# Nanobody variants against a helical surface of Cas2

The binder, a 113-residue nanobody, covers a helical surface of the CRISPR-associated endoribonuclease Cas2 from a Thermoprotei archaeon. Aromatic and aliphatic side chains lie there among arginines, glutamates and an asparagine. All structures and binding effects reported here are predictions, and none is a measurement.

Target sequence: MHLEVWAIQLQAIPGGVRVRIVVVYDIPVEHEDYRRRLREYLKNFGGKFLQLSVYEVEVSKRELDELIRGVEAIVRGCEGKVKVLFPCRSCYEKIRQVGVRLRELGAEESP

Starting nanobody: QVQLQESGGGLVQPGGSLRLSCAASGTGANFKLAGWYRQAPGKERELVASIFRDGFAVYAESVEGRFTISRDNVKNTLYLQMNSLKPEDTAMYYCRDKKSNSWGQGTQVTVSS

Modelled complex:
């Protein structure tokens, strides 16, 4: 009976779980270079603008530590503050747009 | 397609130095956010250093002060200067262009007595 071979193969299924986070930052106005770096950093992880100083990012668990370390390094240089939120999937789907969320608040943002 | 070619790996004694190079070619080879990663046998791939187009760099704690990432925007080339090498730095080193999610084939660095 070789059921153990099947069980071992099933237990070895690679995890590719993706994590969706919301990054909220507060960087002093005099540090625009640091704000630009942070926005570009998040965009390079596939981050999407939600509203001023708020991005959502979907990354693999392997990339999450890299992303957080980079965010930490950037904001340390300008004494910025960042909160990283980990909404559950169902909680994320409940996010509502209230008012006008126009890209015009960040219309001059470059890619 | 972005194509990446690493070079400069080799065998070195503890305390020694190596300089890795990564040449980028192809459409979109711009290294807006680029980095070096490493993978030791039996371990997960880990970030070593990242660099922005403006030269701002981020380092893993284990290499800070010993490694220096740099870039040449004219040649689209990424460098990693590795000083004070330790046996723990033994790994396959990969460069990556984050925007295109492109990887090189890797270059082996071996630090042994």

Residues are numbered sequentially along each chain, not by an antibody scheme. Each design makes one replacement in the reference, the best binder up to that point, and is compared with it.

## CDR1 and the target's Tyr41 and Asn44

Against the target, the K32N variant is predicted to perform better than the starting nanobody. The start has no reliable placement on Cas2, whereas the variant docks with its Asn32 just grazing the target's Asn44. So light a contact explains little, and the benefit may come from removing a long, positively charged lysine. This design becomes the reference.

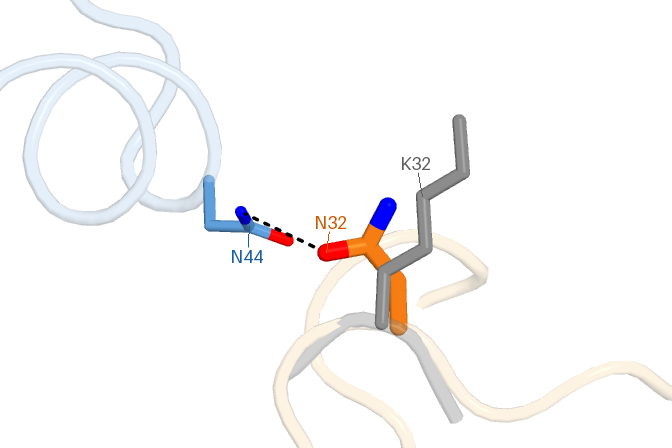
K32N beside the target's Asn44, with the old side chain in gray, the new one in orange and the target in blue. The close-ups each come from a single predicted structure, whose polar contacts are dashed; a bond that most other predictions lack is treated as absent in the text.

The design carrying L33N falls far below the reference in predicted binding. The binder's Leu33 rests against the target's Tyr41 and Asn44, and with asparagine there is no dependable binding mode. The two side chains are similar in size, which suggests that leucine's nonpolar character matters.

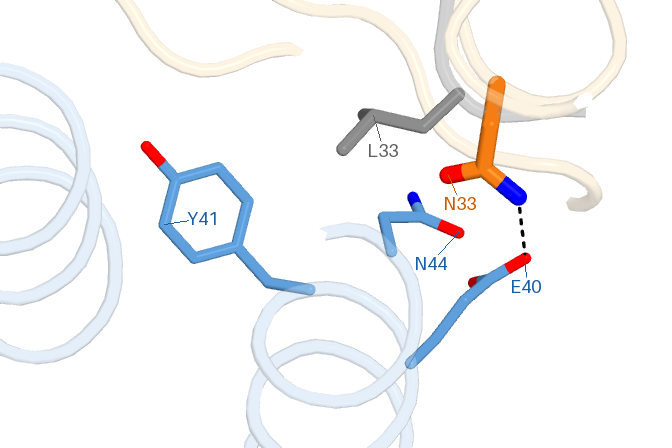
L33N with the target's Glu40, Tyr41 and Asn44.

L33T gives what is expected to be a poorer binder than the reference. The decline is smaller than with asparagine, but the complex again becomes uncertain. Threonine is short and branches near the backbone, so it probably cannot reproduce leucine's fit against the target's Tyr41 and Asn44.

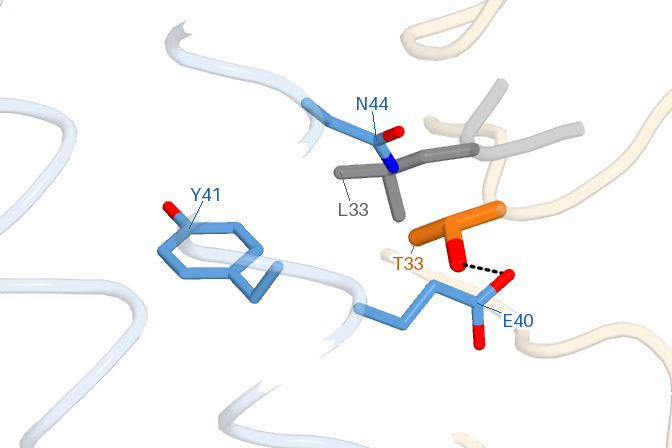
L33T with the target's Glu40, Tyr41 and Asn44.

The L33H variant is computed to perform far worse than the reference. Packing against the target's Tyr41 and Asn44 gives way to an unresolved orientation. Histidine has bulk, but its flat, polar ring appears a poor substitute for an aliphatic chain, and the binder keeps Leu33.

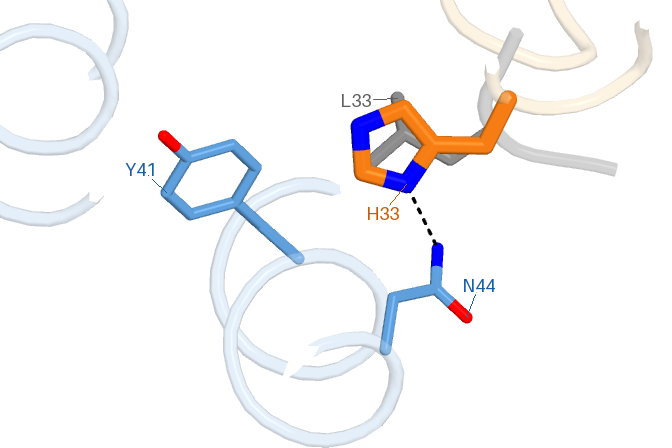
L33H with the target's Tyr41 and Asn44.

## CDR2 and the surface around the target's Arg37

With F52N, the nanobody greatly underperforms the reference in modelled binding. Its Phe52 lies against the target's Arg37, Tyr41 and Ile74, while the asparagine design cannot be placed with confidence. A small amide presumably covers this largely nonpolar patch poorly.

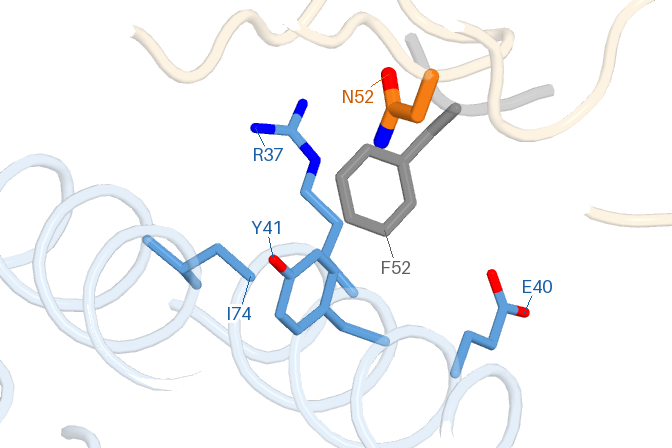
F52N with the target's Arg37, Glu40, Tyr41 and Ile74.

D54S is expected to make a far poorer binder. The reference's Asp54 forms salt bridges with the target's Arg36 and Arg37, and no convincing complex remains with serine. Loss of the negative charge facing these arginines is the likely cause.

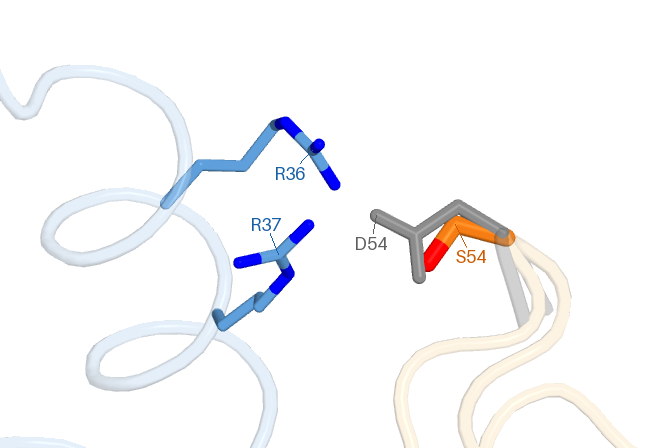
D54S laid onto the earlier design's pose, with the target's Arg36 and Arg37.

Against the target, the F52L variant is predicted to perform far better than the reference. Leu52 keeps the contacts with the target's Arg37 and Tyr41 but gives up Ile74. Elsewhere, the binder's Leu33 gains a backbone hydrogen bond to the target's Asn44 and packing against its Phe45. The binder's Phe56 exchanges the target's Tyr34 for Ala73, which the binder's Val58 no longer reaches. A smaller side chain that is still hydrophobic may let both loops settle more favorably. F52L joins K32N in the reference.

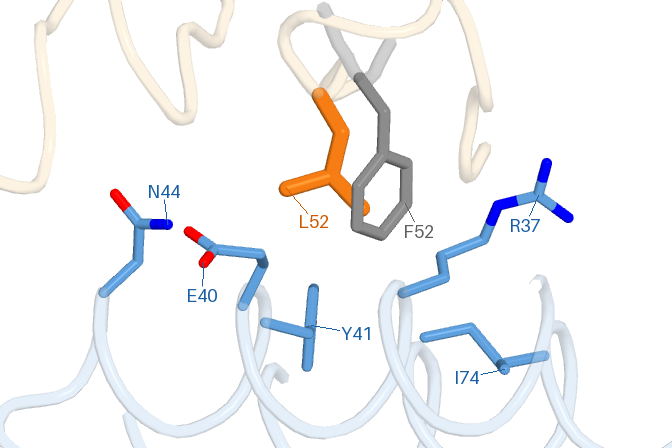
F52L with the target's Arg37, Glu40, Tyr41, Asn44 and Ile74.

The design carrying L52V trails the new reference by a wide margin in computed binding. Where leucine meets the target's Arg37 and Tyr41, valine only brushes Tyr41, and the backbone hydrogen bond from the binder's Leu33 to the target's Asn44 disappears. Valine seems too short for this position.

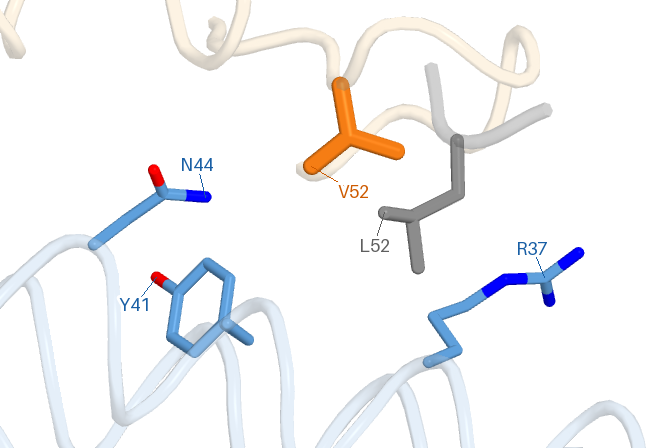
L52V with the target's Arg37, Tyr41 and Asn44.

D54W yields a much weaker predicted binder. The reference's Asp54 pairs with the target's Arg37, whereas the tryptophan design has no well-defined placement. The large ring offers no negative charge and may also crowd the site.

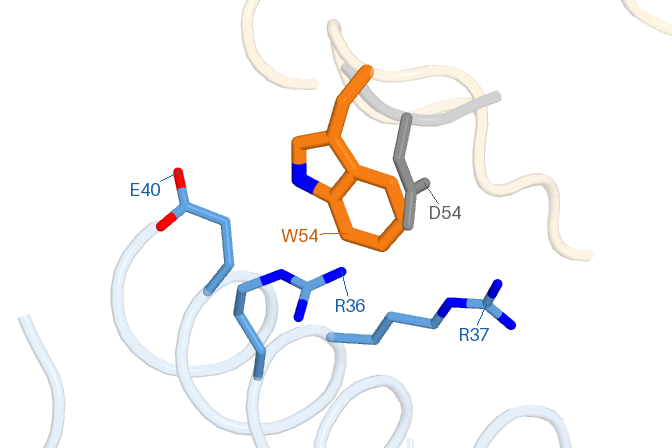
D54W with the target's Arg36, Arg37 and Glu40.

The D54Q variant is modelled as performing far worse than the reference. The salt bridge to the target's Arg37 dwindles to a marginal contact, and the binder's Asn32 loses the hydrogen bond it makes to the target's Asn44 in this reference. Polarity without charge appears insufficient, and the binder retains Asp54.

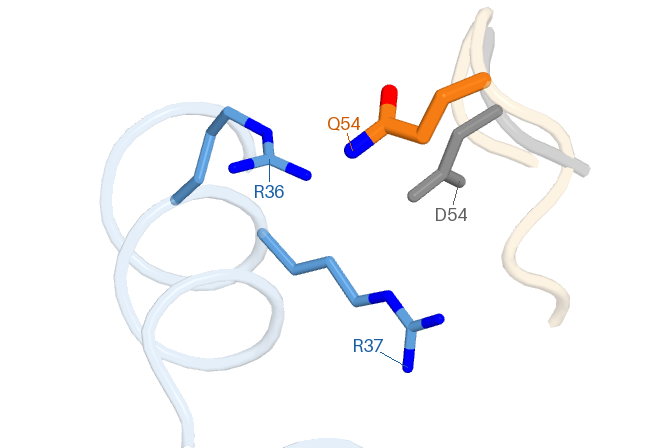
D54Q with the target's Arg36 and Arg37.

Carrying F56K, the nanobody falls far short of the reference in predicted binding. Its Phe56 sits against the target's Arg37, Ala73 and Ile74, and lysine leaves the docking uncertain. The replacement removes a broad nonpolar face and would put a positive charge near an arginine, either of which could be costly.

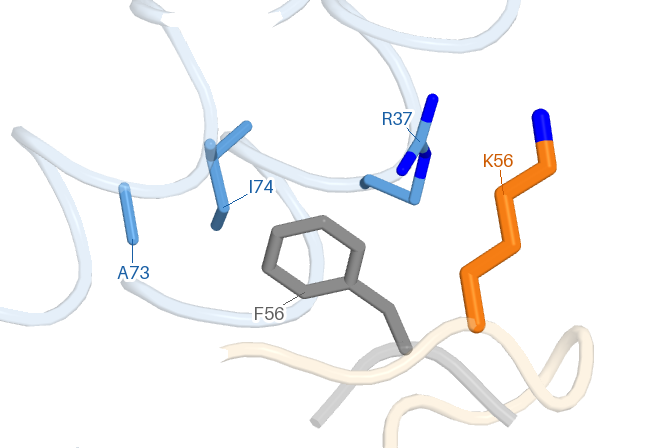
F56K with the target's Arg37, Ala73 and Ile74.

F56L is expected to give a far poorer binder. Leucine still contacts the target's Arg37 and Ile74 but misses Ala73, so the full ring is probably needed to span the patch. The same exchange that helps at binder position 52 thus hurts at 56, where phenylalanine stays.

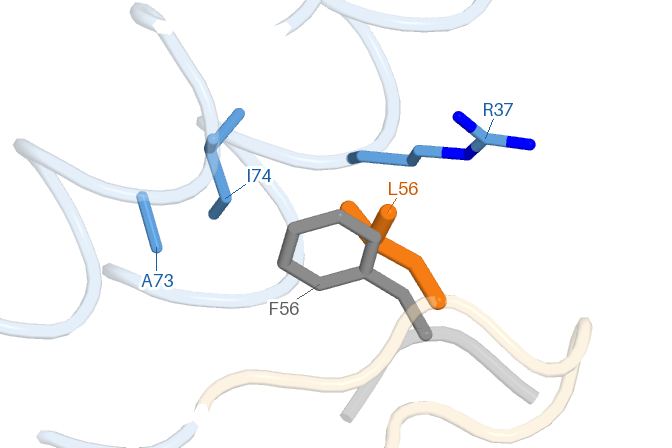
F56L with the target's Arg37, Ala73 and Ile74.

## The loops around the target's Tyr41 and Phe45

Against the target, the L33Q variant is predicted to perform far worse than the reference. Gln33 touches and hydrogen-bonds to the target's Asn44, but lacks leucine's packing against Tyr41 and Phe45. The binder's Asn32 also loses its hydrogen bond to that asparagine, while the binder's Val58 regains the target's Ala73. The new contacts apparently cannot compensate for leaving both aromatic rings.

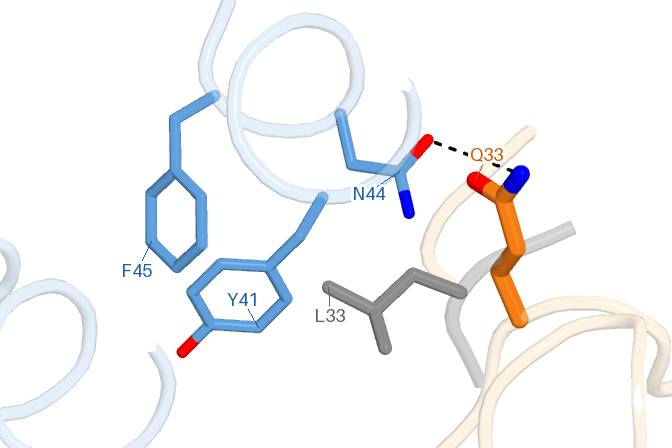
L33Q with the target's Tyr41, Asn44 and Phe45.

The design carrying V58I outperforms the reference in computed binding. In CDR2, Val58 contacts the target's Arg69 and Gly70, whereas Ile58 contacts Tyr41, Gly70 and Ala73. The extra carbon plausibly fills space over the small glycine and alanine and extends to the tyrosine. V58I is carried forward with K32N and F52L.

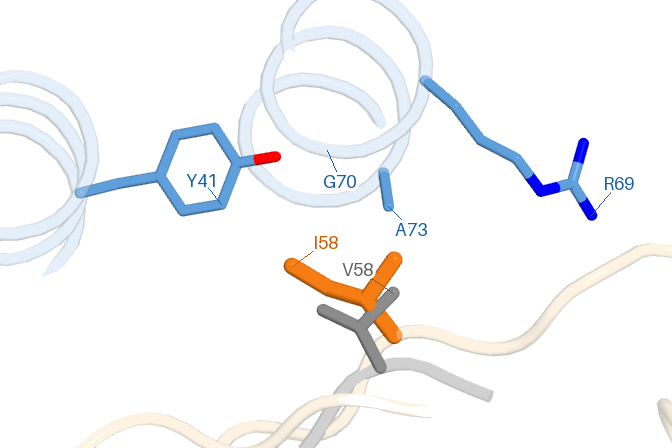
V58I with the target's Tyr41, Arg69, Gly70 and Ala73.

K98H leaves predicted binding about level with the reference. Lys98, in CDR3, lies along the target's Asn44 and Phe45 and forms a salt bridge with its Glu63. Histidine keeps the Phe45 contact and hydrogen-bonds to the target's Glu66 instead. One polar interaction may offset the other, and the reference keeps lysine.

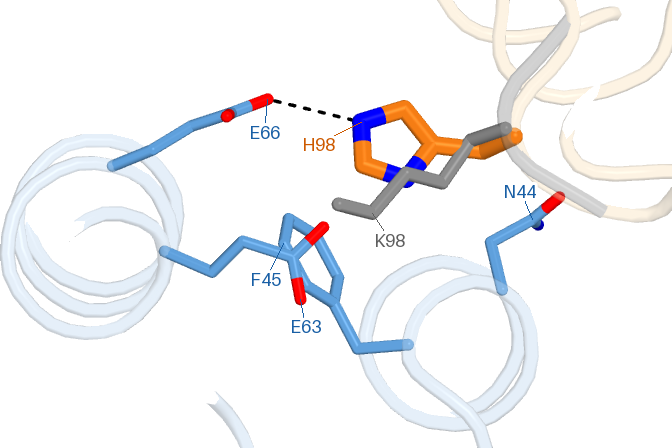
K98H with the target's Asn44, Phe45, Glu63 and Glu66.

## Polar contacts at the target's Arg37 and Asn44

The D54Q variant, now made with Ile58 in the binder, is again computed to perform far worse than the reference. Glutamine gives up the salt bridge to the target's Arg37 and only skims its Glu40. The backbone hydrogen bond from the binder's Leu33 to the target's Asn44 is also lost, hinting that the charge pair helps position CDR1 too.

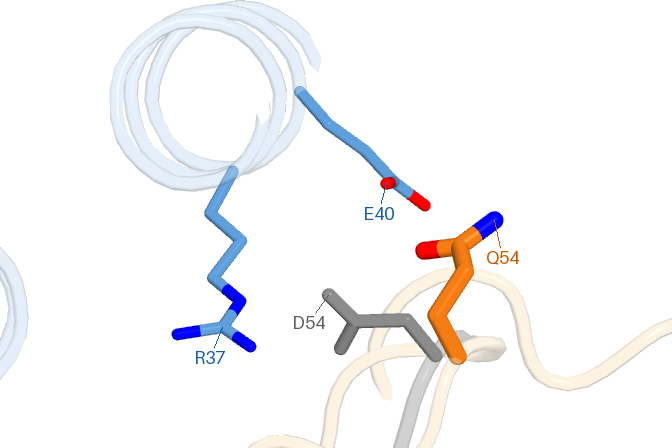
D54Q with the target's Arg37 and Glu40.

With N32T, the nanobody roughly matches the reference in modelled binding. Both asparagine and threonine hydrogen-bond to the target's Asn44, so either small polar group seems adequate at this CDR1 position. The reference keeps Asn32.

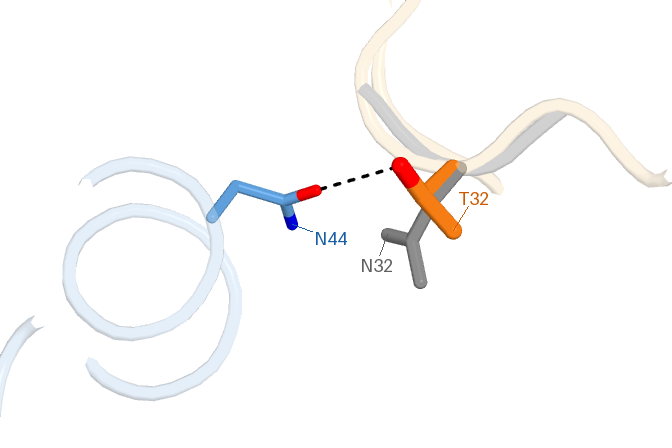
N32T with the target's Asn44.

## CDR2 over the target's Ala73

F56V is expected to produce a far poorer binder. Of phenylalanine's target partners, Arg37, Ala73 and Ile74, valine keeps only Arg37. The binder's Leu52 and Asp54 gain packing against the target's Ile74 and Arg37, respectively, but this apparently does not make up for the ring.

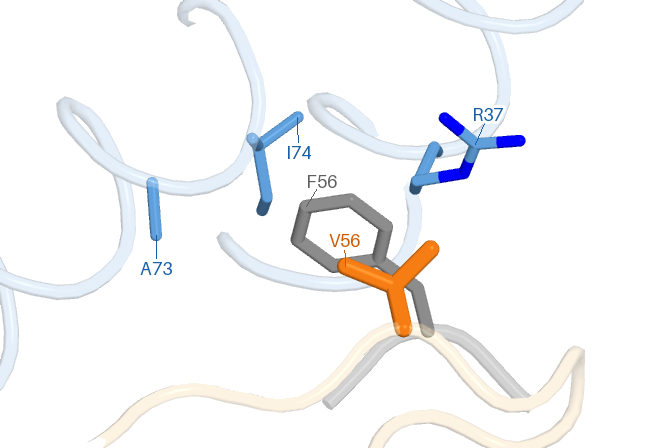
F56V with the target's Arg37, Ala73 and Ile74.

Against the target, the I58W variant is predicted to perform on par with the reference. Like isoleucine, tryptophan covers the target's Tyr41, Gly70 and Ala73. The binder's Arg96 gains a salt bridge to the target's Glu66, while the binder's Asn32 and Leu33 lose their hydrogen bonds to the target's Asn44. These shifts may cancel, and isoleucine stays.

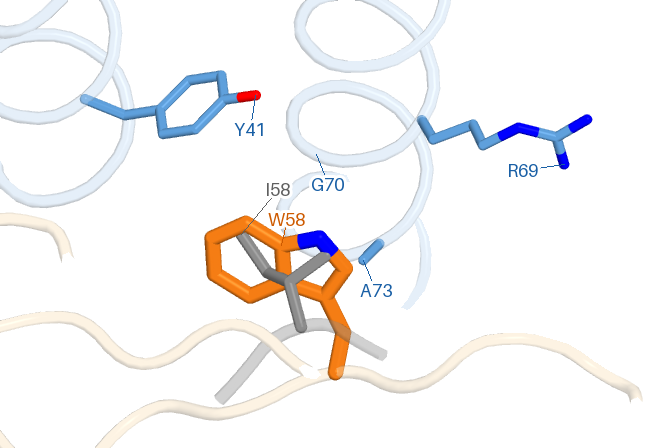
I58W with the target's Tyr41, Arg69, Gly70 and Ala73.

## The whole interface

The best design combines K32N, F52L and V58I. It is predicted to bind far better than the start, and its interface is modelled with moderate confidence.

Final sequence: QVQLQESGGGLVQPGGSLRLSCAASGTGANFNLAGWYRQAPGKERELVASILRDGFAIYAESVEGRFTISRDNVKNTLYLQMNSLKPEDTAMYYCRDKKSNSWGQGTQVTVSS

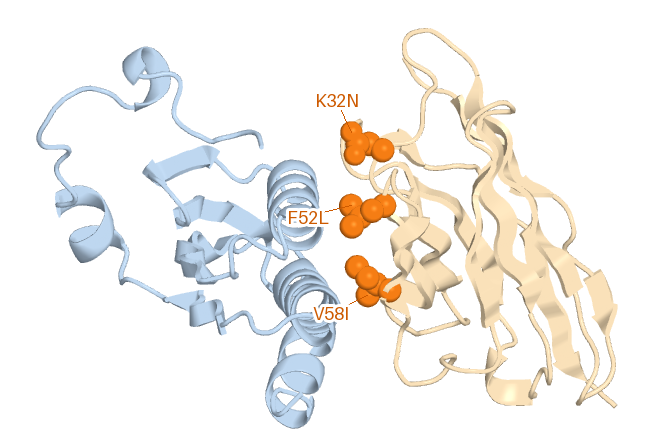
The final complex, with the target in pale blue, the binder in pale orange and the side chains changed by K32N, F52L and V58I as orange spheres.

The predictions favor a binder that covers the target's Tyr41, Phe45, Ala73 and Ile74 with hydrophobic side chains of well-matched size. In the nanobody, this means leucine at 33, leucine rather than phenylalanine or valine at 52, and phenylalanine at 56. Position 58 does better with isoleucine than valine and also accommodates tryptophan.

Among the polar contacts, they favor the binder's Asp54 opposite the target's Arg37, and a small hydrogen-bonding residue, asparagine or threonine, at 32 opposite the target's Asn44. Binder position 98 accepts lysine or histidine. The model also places the binder's Tyr37 and Leu47 against the target's Glu66, the binder's Tyr59 backbone and Glu64 against the target's Arg69, and the binder's Arg96 against the target's Glu63, although no replacement tests these positions.

The changes to avoid in the binder, on these predictions, are polar or charged side chains at 33, 52 and 56, a side chain smaller than leucine at 52, loss of the ring at 56, loss of the negative charge at 54, and lysine at 32.